Biochemist: The target is a SmpA/OmlA domain-containing lipoprotein from Chryseobacterium sp. Leaf180: MDAIHDRQFEKVKKGMNISECRNILGEPDESKIFDNYIMDVYYYFPMAEARFFYSQKDRKLRTTWRTDCD

The starting binder is an antibody Fv, numbered sequentially along each chain: VH: QVQLQESGPGLVKPSETLSLTCTVSGGSISSYYWTWIRQPPGKGLEWIGYISSSGSTNYNPSLKSRVTISVDTSKSQFSLKLSSVTAADTAVYYCATSTRGDLKGRKIEDVWGHGTTVTVSS VL: DIQMTQSPSSVSASVGDRVTITCRASQGIYKLLAWYQQKPGKAPKLLIYAASTLYSGVPSRFSGSGSGTDFTLTISSLQPEDFATYYCQQYYSKPPTFGQGTKVEIK

Folding the sequences together gives this model.
């Protein structure tokens, strides 16, 4: 089960452009560039975060991750 | 281990600005996100908001128009300002932080300050 | 906002008793639920996160269960040091919200 694919994020889908996602999610709390992708991070108190990974080439959402979620 | 201590005036007059500081020791301020929570006398806990190490903020919508959270990395401090206070803002105020989650299951730390009482009174 | 409703508001129990506290979310939160213990004059302490994961250093008599909307904190054998108020807190959606608390008193 995709940990980020849940109802609070249901408007954000794989294949969406980073600008579209950020318009929905708000500005990320952190953003980091890796070799092949851009990672946006959103924090949830007390100790969780959600991560959104965009391909650096086409800037489209490829995968997501969230702590404490199956 | 990160340690947190709140400081600031315990008495604030109505309509003025409540201002608190949280001093961080025993860890890197740039590695965490920093949270304020409050608890009115005899009541439950209310999340106020947080600031990330990059300066990104997120506030409780119920307080958003009156809240500013900021960080001073050179002093290892972060702060809360709450404007236009009333008696309803009387509470114990806590600063808190947690370690970031990651994919490799590193240790989770959840750390709170000792709390500081702020009374709003004429 | 997601409302968290705890029951009971208070419970009076003897040392050695099994104590159960429930928490209901106004909408599904998966397992993104924490339990805190707070003693008078002190900051809350994390007991359980992810509905059932015991935080480091917390005695094994504490356990949590549930998913979706209904959650339970259980103290299997109440000890004198467990006199406190207990709060659930969802961290599924911003703003994170707390239950109103359950006070556990020792008879």
């Amino acid at each position: 089960m995709d940990a980020i694919h849940d109802r609070q994020f249901e408007k954000v889908k794989k294949g969406m452009n980073i600008s579209e996602c950020r318009n929905i999610l708000g500005e990320p709390d952190e953003s980091k560039i890796f070799d092949n992708y851009i990672m946006d991070v959103y924090y949830y108190f007390p100790m969780a975060e959600a991560r959104f990974f965009y391909s650096q080439k086409d800037r489209k959402l490829r995968t997501t991750w969230r702590t404490d979620c199956d | 281990q990160v340690q947190l201590q709140e400081s600031g005036p315990g008495l604030v007059k109505p309509s003025e600005t409540l201002s608190l500081t949280c001093t961080v020791s025993g860890g890197s301020i740039s590695s965490y996100y920093w949270t304020w929570i409050r608890q009115p006398p005899g009541k439950g806990l209310e999340w106020i908001g947080y600031i990330s190490s990059s300066g990104s903020t997120n506030y409780n919508p119920s307080l958003k128009s009156r809240v500013t959270i900021s960080v001073d990395t050179s002093k290892s401090q972060f702060s809360l300002k709450l404007s236009s206070v009333t008696a309803a803002d009387t509470a114990v105020y806590y600063c808190a932080t947690s370690t970031r989650g990651d994919l490799k299951g590193r240790k989770i730390e959840d750390v709170w300050g000792h709390g500081t009482t702020v009374t709003v009174s004429s | 906002d997601i409302q968290m409703t705890q029951s009971p508001s208070s419970v009076s129990a003897s040392v050695g008793d099994r104590v159960t506290i429930t928490c209901r979310a106004s909408q599904g939160i998966y397992k993104l639920l924490a339990w805190y213990q707070q003693k008078p004059g002190k900051a809350p302490k994390l007991l359980i996160y992810a509905a059932s994961t015991l935080y480091s250093g917390v005695p094994s008599r504490f356990s949590g269960s549930g998913s979706g909307t209904d959650f339970t904190l259980t103290i299997s054998s109440l000890q004198p040091e467990d006199f406190a108020t207990y709060y659930c807190q969802q961290y599924y959606s911003k703003p994170p919200t707390f239950g109103q608390g359950t006070k556990v008193e020792i008879k």

Where do they meet?

Structural biologist: Around the target's F45-P46-M47 loop, with D29 and Y43 on neighbouring strands and R66 and D68 near the C-terminus. All structures and binding outcomes here are computer predictions, not measurements.

Biochemist: The first candidate combines heavy-chain I108->V with light-chain K94->A. I108 rests against target M47, while K94 lies on Y44 and hydrogen-bonds to the Y43 backbone. How does it stack up against the start?

Structural biologist: Behind it in predicted binding, with no reliable pose. Both side chains shrink, so lost packing is plausible. The start remains the working design.

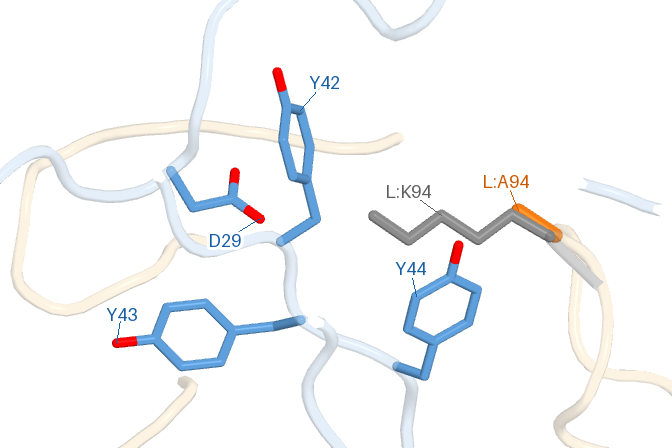
Light-chain K94->A near target Y43 and Y44, with the old side chain gray, the new one orange and the target blue. Each close-up shows one of several predicted models, with close polar atoms joined by dashes; the description keeps to bonds found in a majority of the models.

Biochemist: In heavy-chain CDR-H2, Y50 packs and hydrogen-bonds with target D29 and Y43, and S53 grazes E30. Which way does binding move with Y50->P and S53->K?

Structural biologist: Downward, in the prediction, and the pose is uncertain. Proline lacks tyrosine's aromatic ring and hydroxyl and may distort the backbone, though the lysine could contribute too.

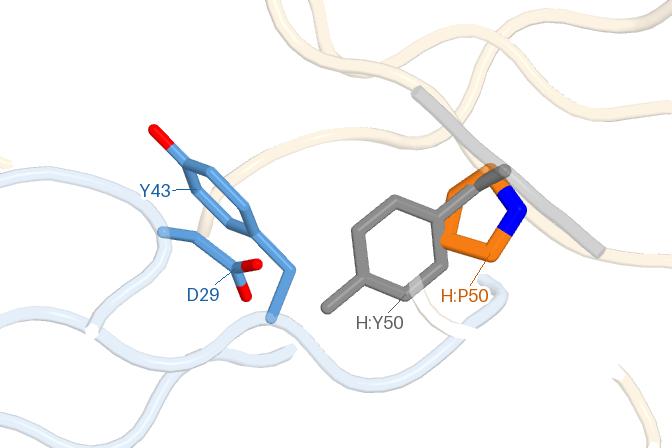
Heavy-chain Y50->P beside target D29 and Y43.

Biochemist: Heavy-chain D110 touches target M47. Light-chain Y92 sits on D6 and makes backbone hydrogen bonds involving R7 and R66. Do D110->L and Y92->R compromise binding?

Structural biologist: No, predicted binding roughly matches the working design, which stays. The pose shifts: L110 meets target F45, while R92 lies against Y43 and forms a salt bridge with E30. New contacts may simply offset lost ones.

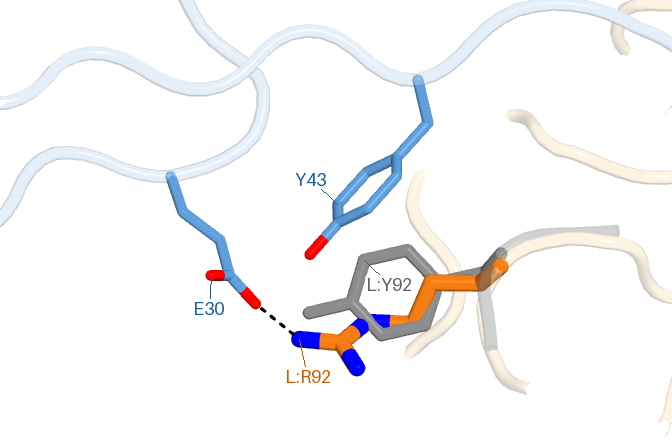
Light-chain Y92->R with target E30 and Y43.

Biochemist: Do light-chain Y92->L and K94->L, replacing those CDR-L3 contacts around target D6 and Y44, make a better binder?

Structural biologist: No, a worse one by prediction, without a dependable pose. Leucine could keep Y92's main-chain bond but cannot reproduce a lysine side-chain bond, which may matter.

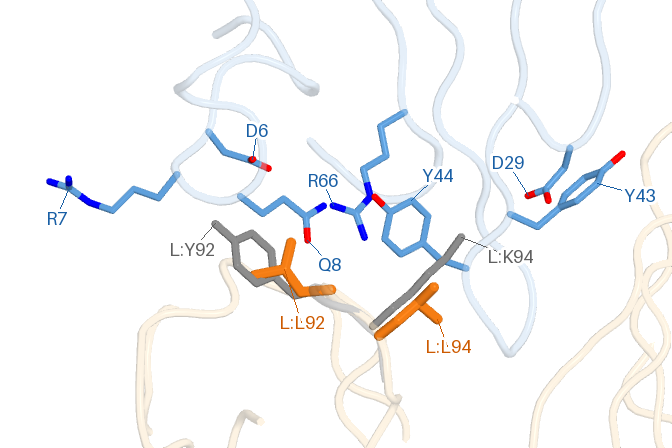
Light-chain Y92->L and K94->L near target D6, R7, Y43, Y44 and R66.

Biochemist: Suppose light-chain Y92->L comes with heavy-chain T99->S, at a residue that only brushes target M47. Is the hold tighter?

Structural biologist: Seemingly not; the modelled grip stays similar, though the pose is uncertain. Neither is kept. That hints that K94->L causes the previous drop.

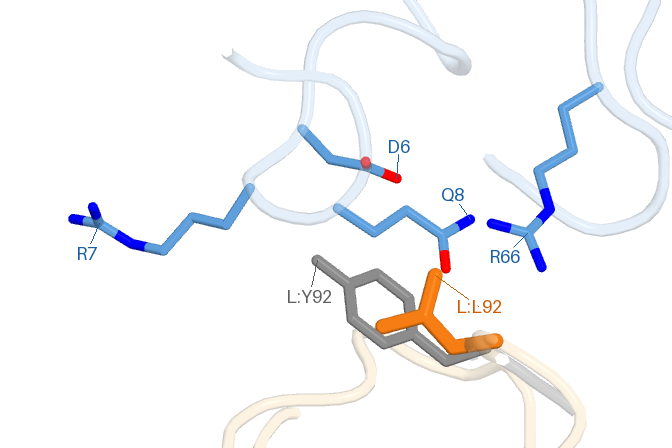
Light-chain Y92->L near target D6, R7 and R66.

Biochemist: Light-chain L32 contacts target R66 and D68, and framework Y49 contacts M47. Does the binder attach better after L32->Y and Y49->H?

Structural biologist: No, it is predicted to attach less well, with no clear placement. Tyrosine might crowd the target's C-terminal stretch, or histidine might suit methionine poorly.

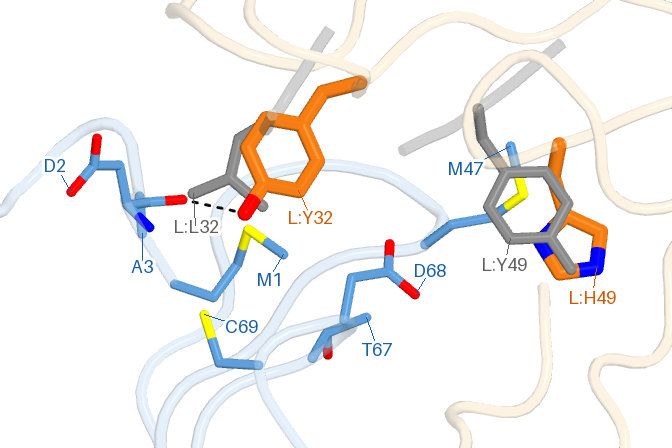
Light-chain L32->Y and Y49->H near target M47, D68 and C69.

Biochemist: How does heavy-chain I108->L with light-chain K94->D compare, changing the contacts to target M47 and to Y43 and Y44?

Structural biologist: It falls behind in the prediction and has no trustworthy pose. Aspartate cannot donate a hydrogen bond to a backbone carbonyl, and target D29 nearby could repel it. Every K94 replacement has accompanied a drop, though always with another mutation.

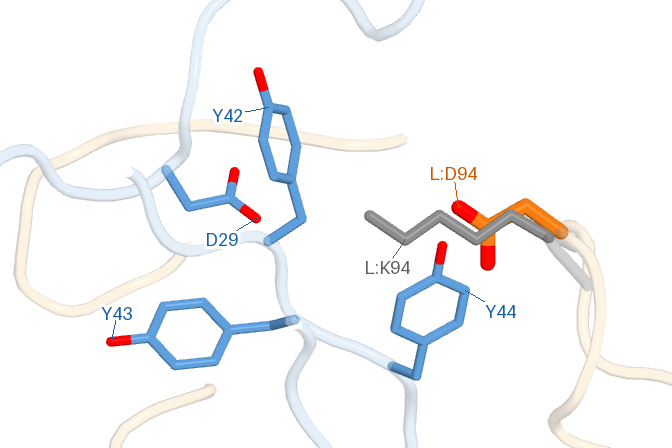
Light-chain K94->D near target D29, Y43 and Y44.

Biochemist: What direction do heavy-chain S53->P, at the edge of target E30, and light-chain Y49->R, against M47, give?

Structural biologist: Computed binding deteriorates, and the pose is unresolved. Proline may strain CDR-H2, or arginine's charge may be unwelcome beside methionine.

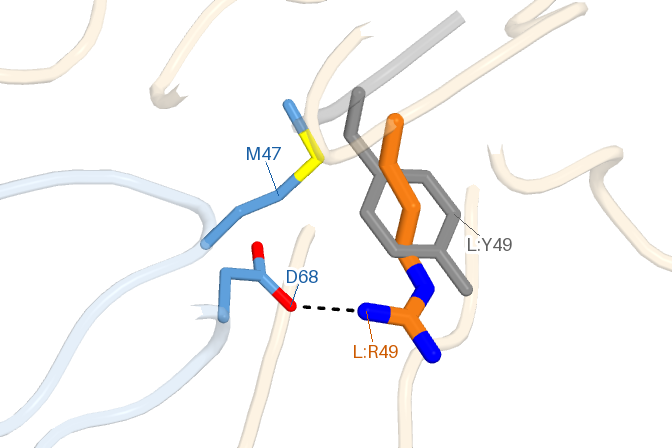
Light-chain Y49->R with target M47 and D68.

Biochemist: Heavy-chain S54 hydrogen-bonds to the target's D29 backbone, and light-chain S93 skims Q8 and Y44. Is binding compromised by S54->G and S93->D?

Structural biologist: Yes, in the prediction, which settles on no firm pose. Glycine removes a hydroxyl and loosens the loop, while aspartate adds charge to an acidic site. Either could be responsible.

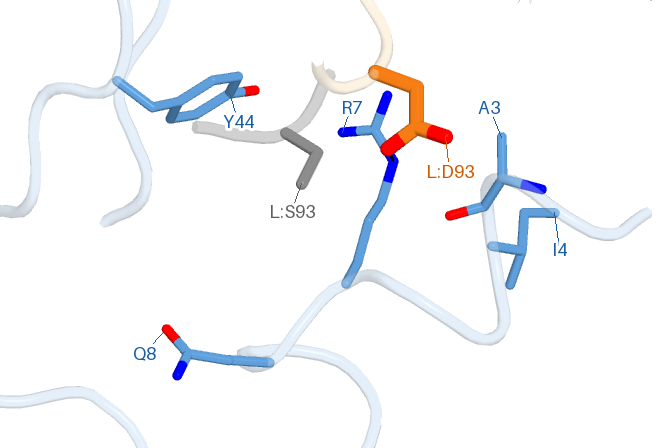
Light-chain S93->D near target R7, Q8 and Y44.

Biochemist: Heavy-chain Y33 packs against target Y43 and F45 and hydrogen-bonds to the Y44 and P46 backbone. Does Y33->F, with light-chain Y49->D at M47, improve the binder?

Structural biologist: No, it is predicted to be worse, again without a credible pose. The missing hydroxyl could matter, but so could a carboxylate beside methionine.

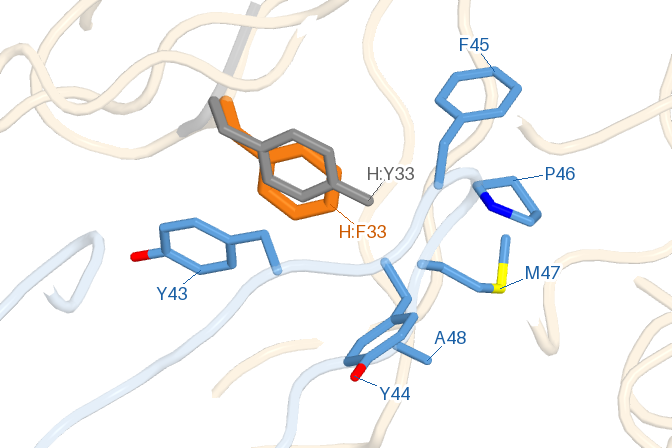
Heavy-chain Y33->F beside target Y43, Y44, F45 and P46.

Biochemist: Heavy-chain Y32 has no persistent target contact, and D110 in CDR-H3 touches M47. Do Y32->A and D110->L tighten the hold?

Structural biologist: Seemingly yes, by a large predicted margin, and this becomes the working design. The pose shifts, and L110 spans target F45, P46 and M47. Heavy-chain S53 gains a hydrogen bond to E30, while light-chain L32 reaches C69 and Q89 packs on F45. Leucine probably suits this nonpolar loop better than aspartate. Yet D110->L makes no difference when paired with light-chain Y92->R, so either that arginine masks a benefit or A32 helps here without lasting contact.

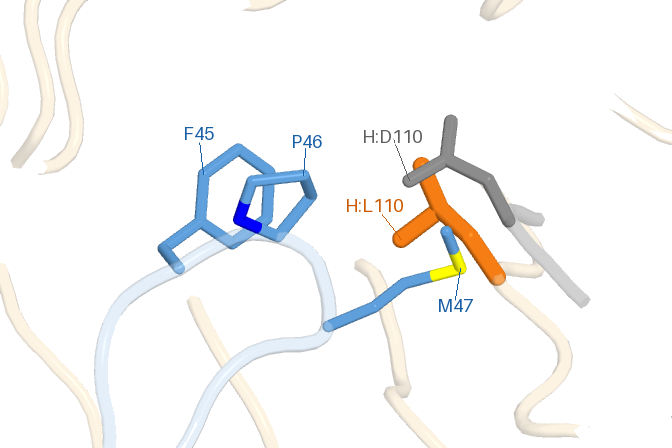
Heavy-chain D110->L against target F45, P46 and M47.

Biochemist: Heavy-chain Y33 now touches target Y43 and hydrogen-bonds to the P46 backbone, and S56 touches and hydrogen-bonds to D29. Is attachment better after Y33->F and S56->H?

Structural biologist: Yes, it is predicted to attach better, and both carry forward. F33 packs against target Y43 and F45, and H56 against D29. Both hydrogen bonds disappear, so better ring packing may outweigh them. The earlier drop with Y33->F may reflect its partner or the different background.

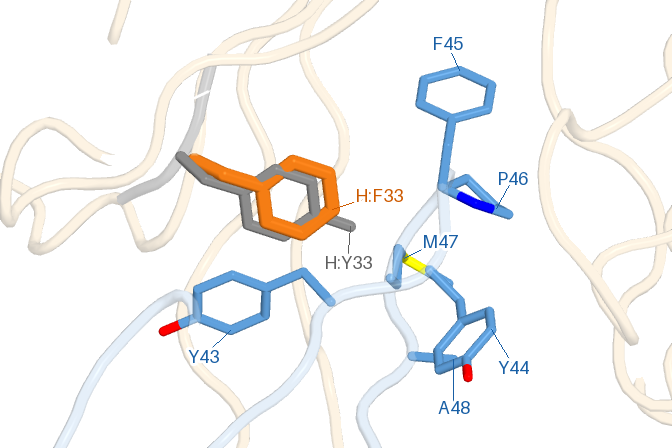
Heavy-chain Y33->F beside target Y43, F45 and P46.

Biochemist: Heavy-chain S52 nestles against target D29 and Y43, hydrogen-bonding to the D29 backbone. Light-chain S93 grazes D6, Y44 and R66. Where do S52->Y and S93->D stand?

Structural biologist: Far behind the working design in predicted binding. Y52 hydrogen-bonds to target E30 and D93 pairs with K11. Despite other gains too, heavy-chain F33 loses target F45, A32 loses a contact it now has with Y43, and Y50 loses its Y43 backbone bond. Tyrosine's bulk may dislodge the central contacts, although S93->D has also appeared in an earlier drop.

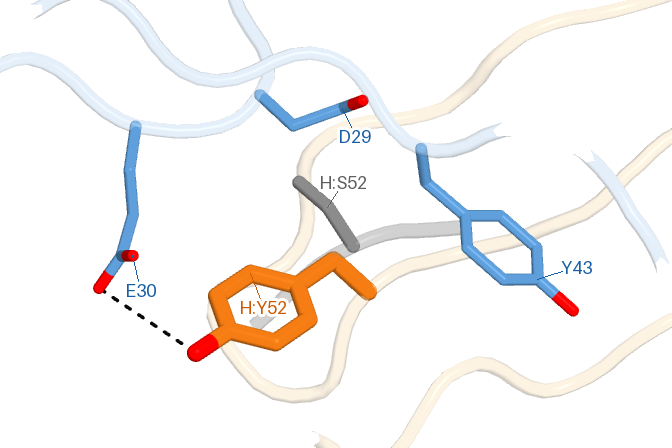
Heavy-chain S52->Y with target D29, E30 and Y43.

Biochemist: Heavy-chain K107 makes no regular target contact, and E109 just brushes M47. Which way do K107->G and E109->F take binding?

Structural biologist: Sharply downward, as computed, with no reliable pose. The old contacts don't explain that; perhaps CDR-H3 changes shape.

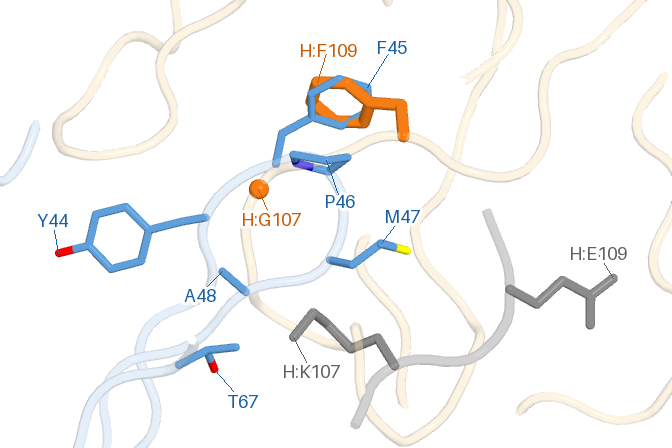
Heavy-chain K107->G and E109->F near target F45, P46 and M47.

Biochemist: Light-chain K31 lightly touches target D68 and D70, and Y49 lies on M47. Do K31->S and Y49->S compromise anything?

Structural biologist: No, predicted binding is about equal, so the working design stays. Neither serine keeps a stable contact. The Y49 ring therefore looks dispensable here, and the earlier drops may come from the particular replacements, their partners or the starting background.

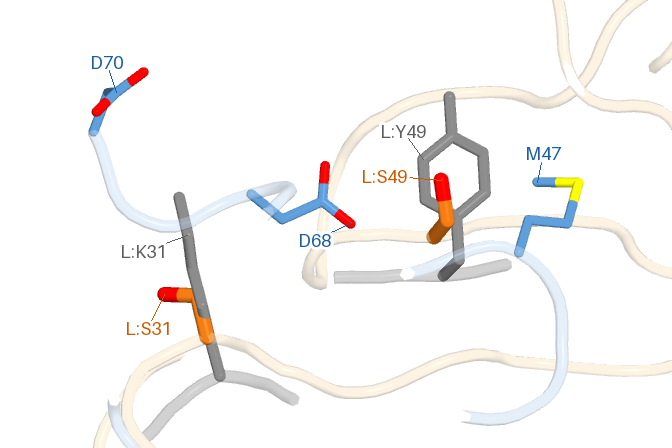
Light-chain Y49->S and K31->S near target M47, D68 and D70.

Biochemist: Heavy-chain F33 packs against target Y43 and F45. Light-chain Y91 covers P46, A48 and D68, hydrogen-bonding to D68 and, through its backbone, R66. Do F33->Y and Y91->A make a better binder?

Structural biologist: No, a worse one by prediction. Y33 regains the target P46 backbone bond, but A91 only grazes its neighbours. Light-chain A34 picks up P46, and heavy-chain Y50 loses its Y43 backbone bond. Removing the Y91 ring probably leaves a gap, though F33->Y may share the cost.

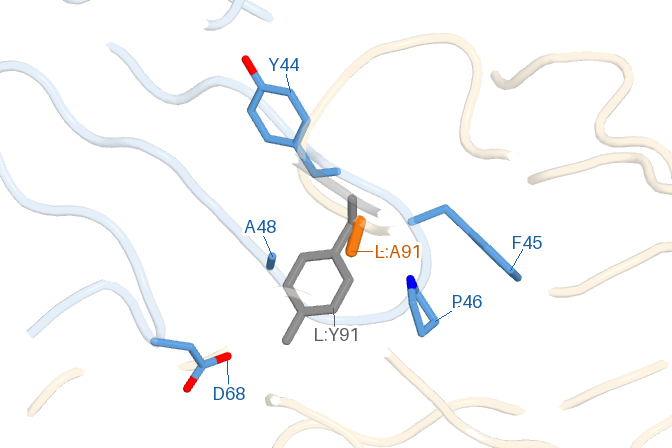
Light-chain Y91->A near target P46, A48 and D68.

Biochemist: Neither heavy-chain W34 nor I108 consistently touches the target in the working design. Is the grip tighter with W34->Y and I108->W?

Structural biologist: Seemingly yes; predicted binding improves, and both are kept. Y34 stays out of contact, while W108 spreads over target Y43, M47 and E49. Heavy-chain R100 gains a salt bridge to target E49, though it also approaches the like-charged R51. Tryptophan plausibly covers surface that isoleucine cannot reach, but an indirect effect of Y34 remains possible.

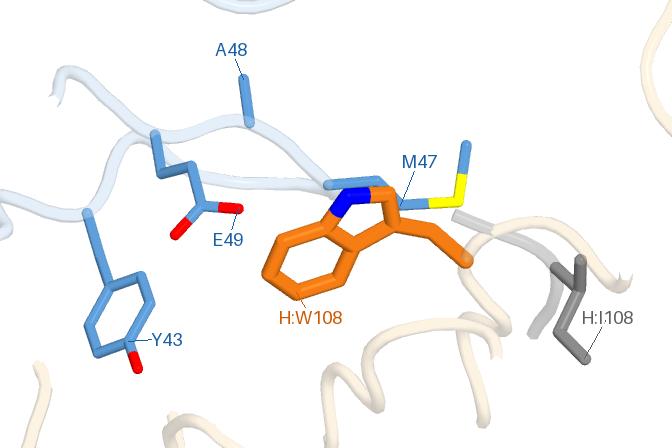
Heavy-chain I108->W with target Y43, M47 and E49.

Biochemist: Heavy-chain H56 now packs and hydrogen-bonds with target D29 and E27, the latter through its backbone, and F33 still meets Y43 and F45. Does it attach better after F33->Y and H56->S?

Structural biologist: No, less well in the prediction. Y33 adds bonds to the target's Y44 and P46 backbone, but S56 reaches only D29, and light-chain Y30 loses target H5. This supports F33 and H56 as a pair and suggests that extra hydrogen bonds need not repay lost packing.

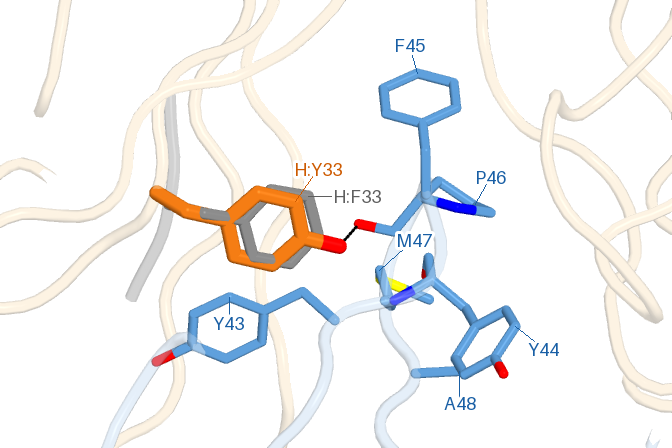
Heavy-chain F33->Y beside target Y43, Y44, F45 and P46.

Biochemist: Which design comes out best overall?

Structural biologist: The one with heavy-chain Y32->A, Y33->F, W34->Y, S56->H, I108->W and D110->L, and an unchanged light chain. It has a confidently modelled interface and is predicted to bind far better than the start: VH: QVQLQESGPGLVKPSETLSLTCTVSGGSISSAFYTWIRQPPGKGLEWIGYISSSGHTNYNPSLKSRVTISVDTSKSQFSLKLSSVTAADTAVYYCATSTRGDLKGRKWELVWGHGTTVTVSS VL: DIQMTQSPSSVSASVGDRVTITCRASQGIYKLLAWYQQKPGKAPKLLIYAASTLYSGVPSRFSGSGSGTDFTLTISSLQPEDFATYYCQQYYSKPPTFGQGTKVEIK

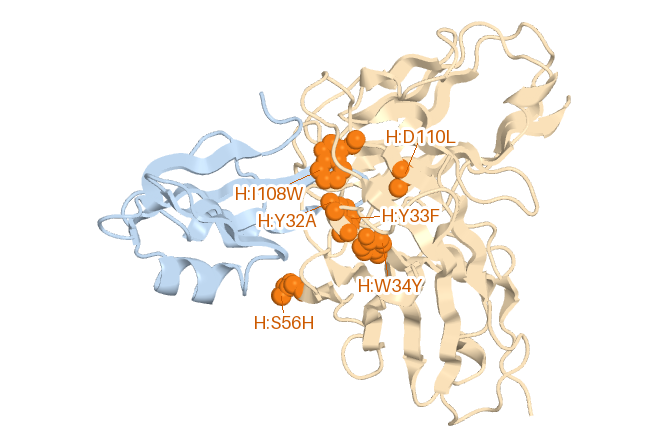
The final complex, with the target pale blue, the binder pale orange and the side chains that differ from the start as orange spheres.

Biochemist: So what does this target want from a binder?

Structural biologist: The predictions favor nonpolar and aromatic cover for target Y43 and the F45-P46-M47 loop. Heavy-chain F33, W108 and L110 supply it, with framework I37, W47 and W112 around F45. The acidic E27, D29 and E30 edge suits hydrogen-bond donors: heavy-chain Y50, small serines at 52 to 54, and H56. On the light chain, they favor keeping Y91 between target P46 and D68, and K94 along Y43 and Y44, while K31 and Y49 look more tolerant.

They disfavor proline in CDR-H2, bulk at heavy-chain 52, aspartate at light-chain 93 or 94, charge at light-chain 49, and the heavy-chain G107 and F109 combination. Since the mutations all come in pairs, each single-position preference remains an inference.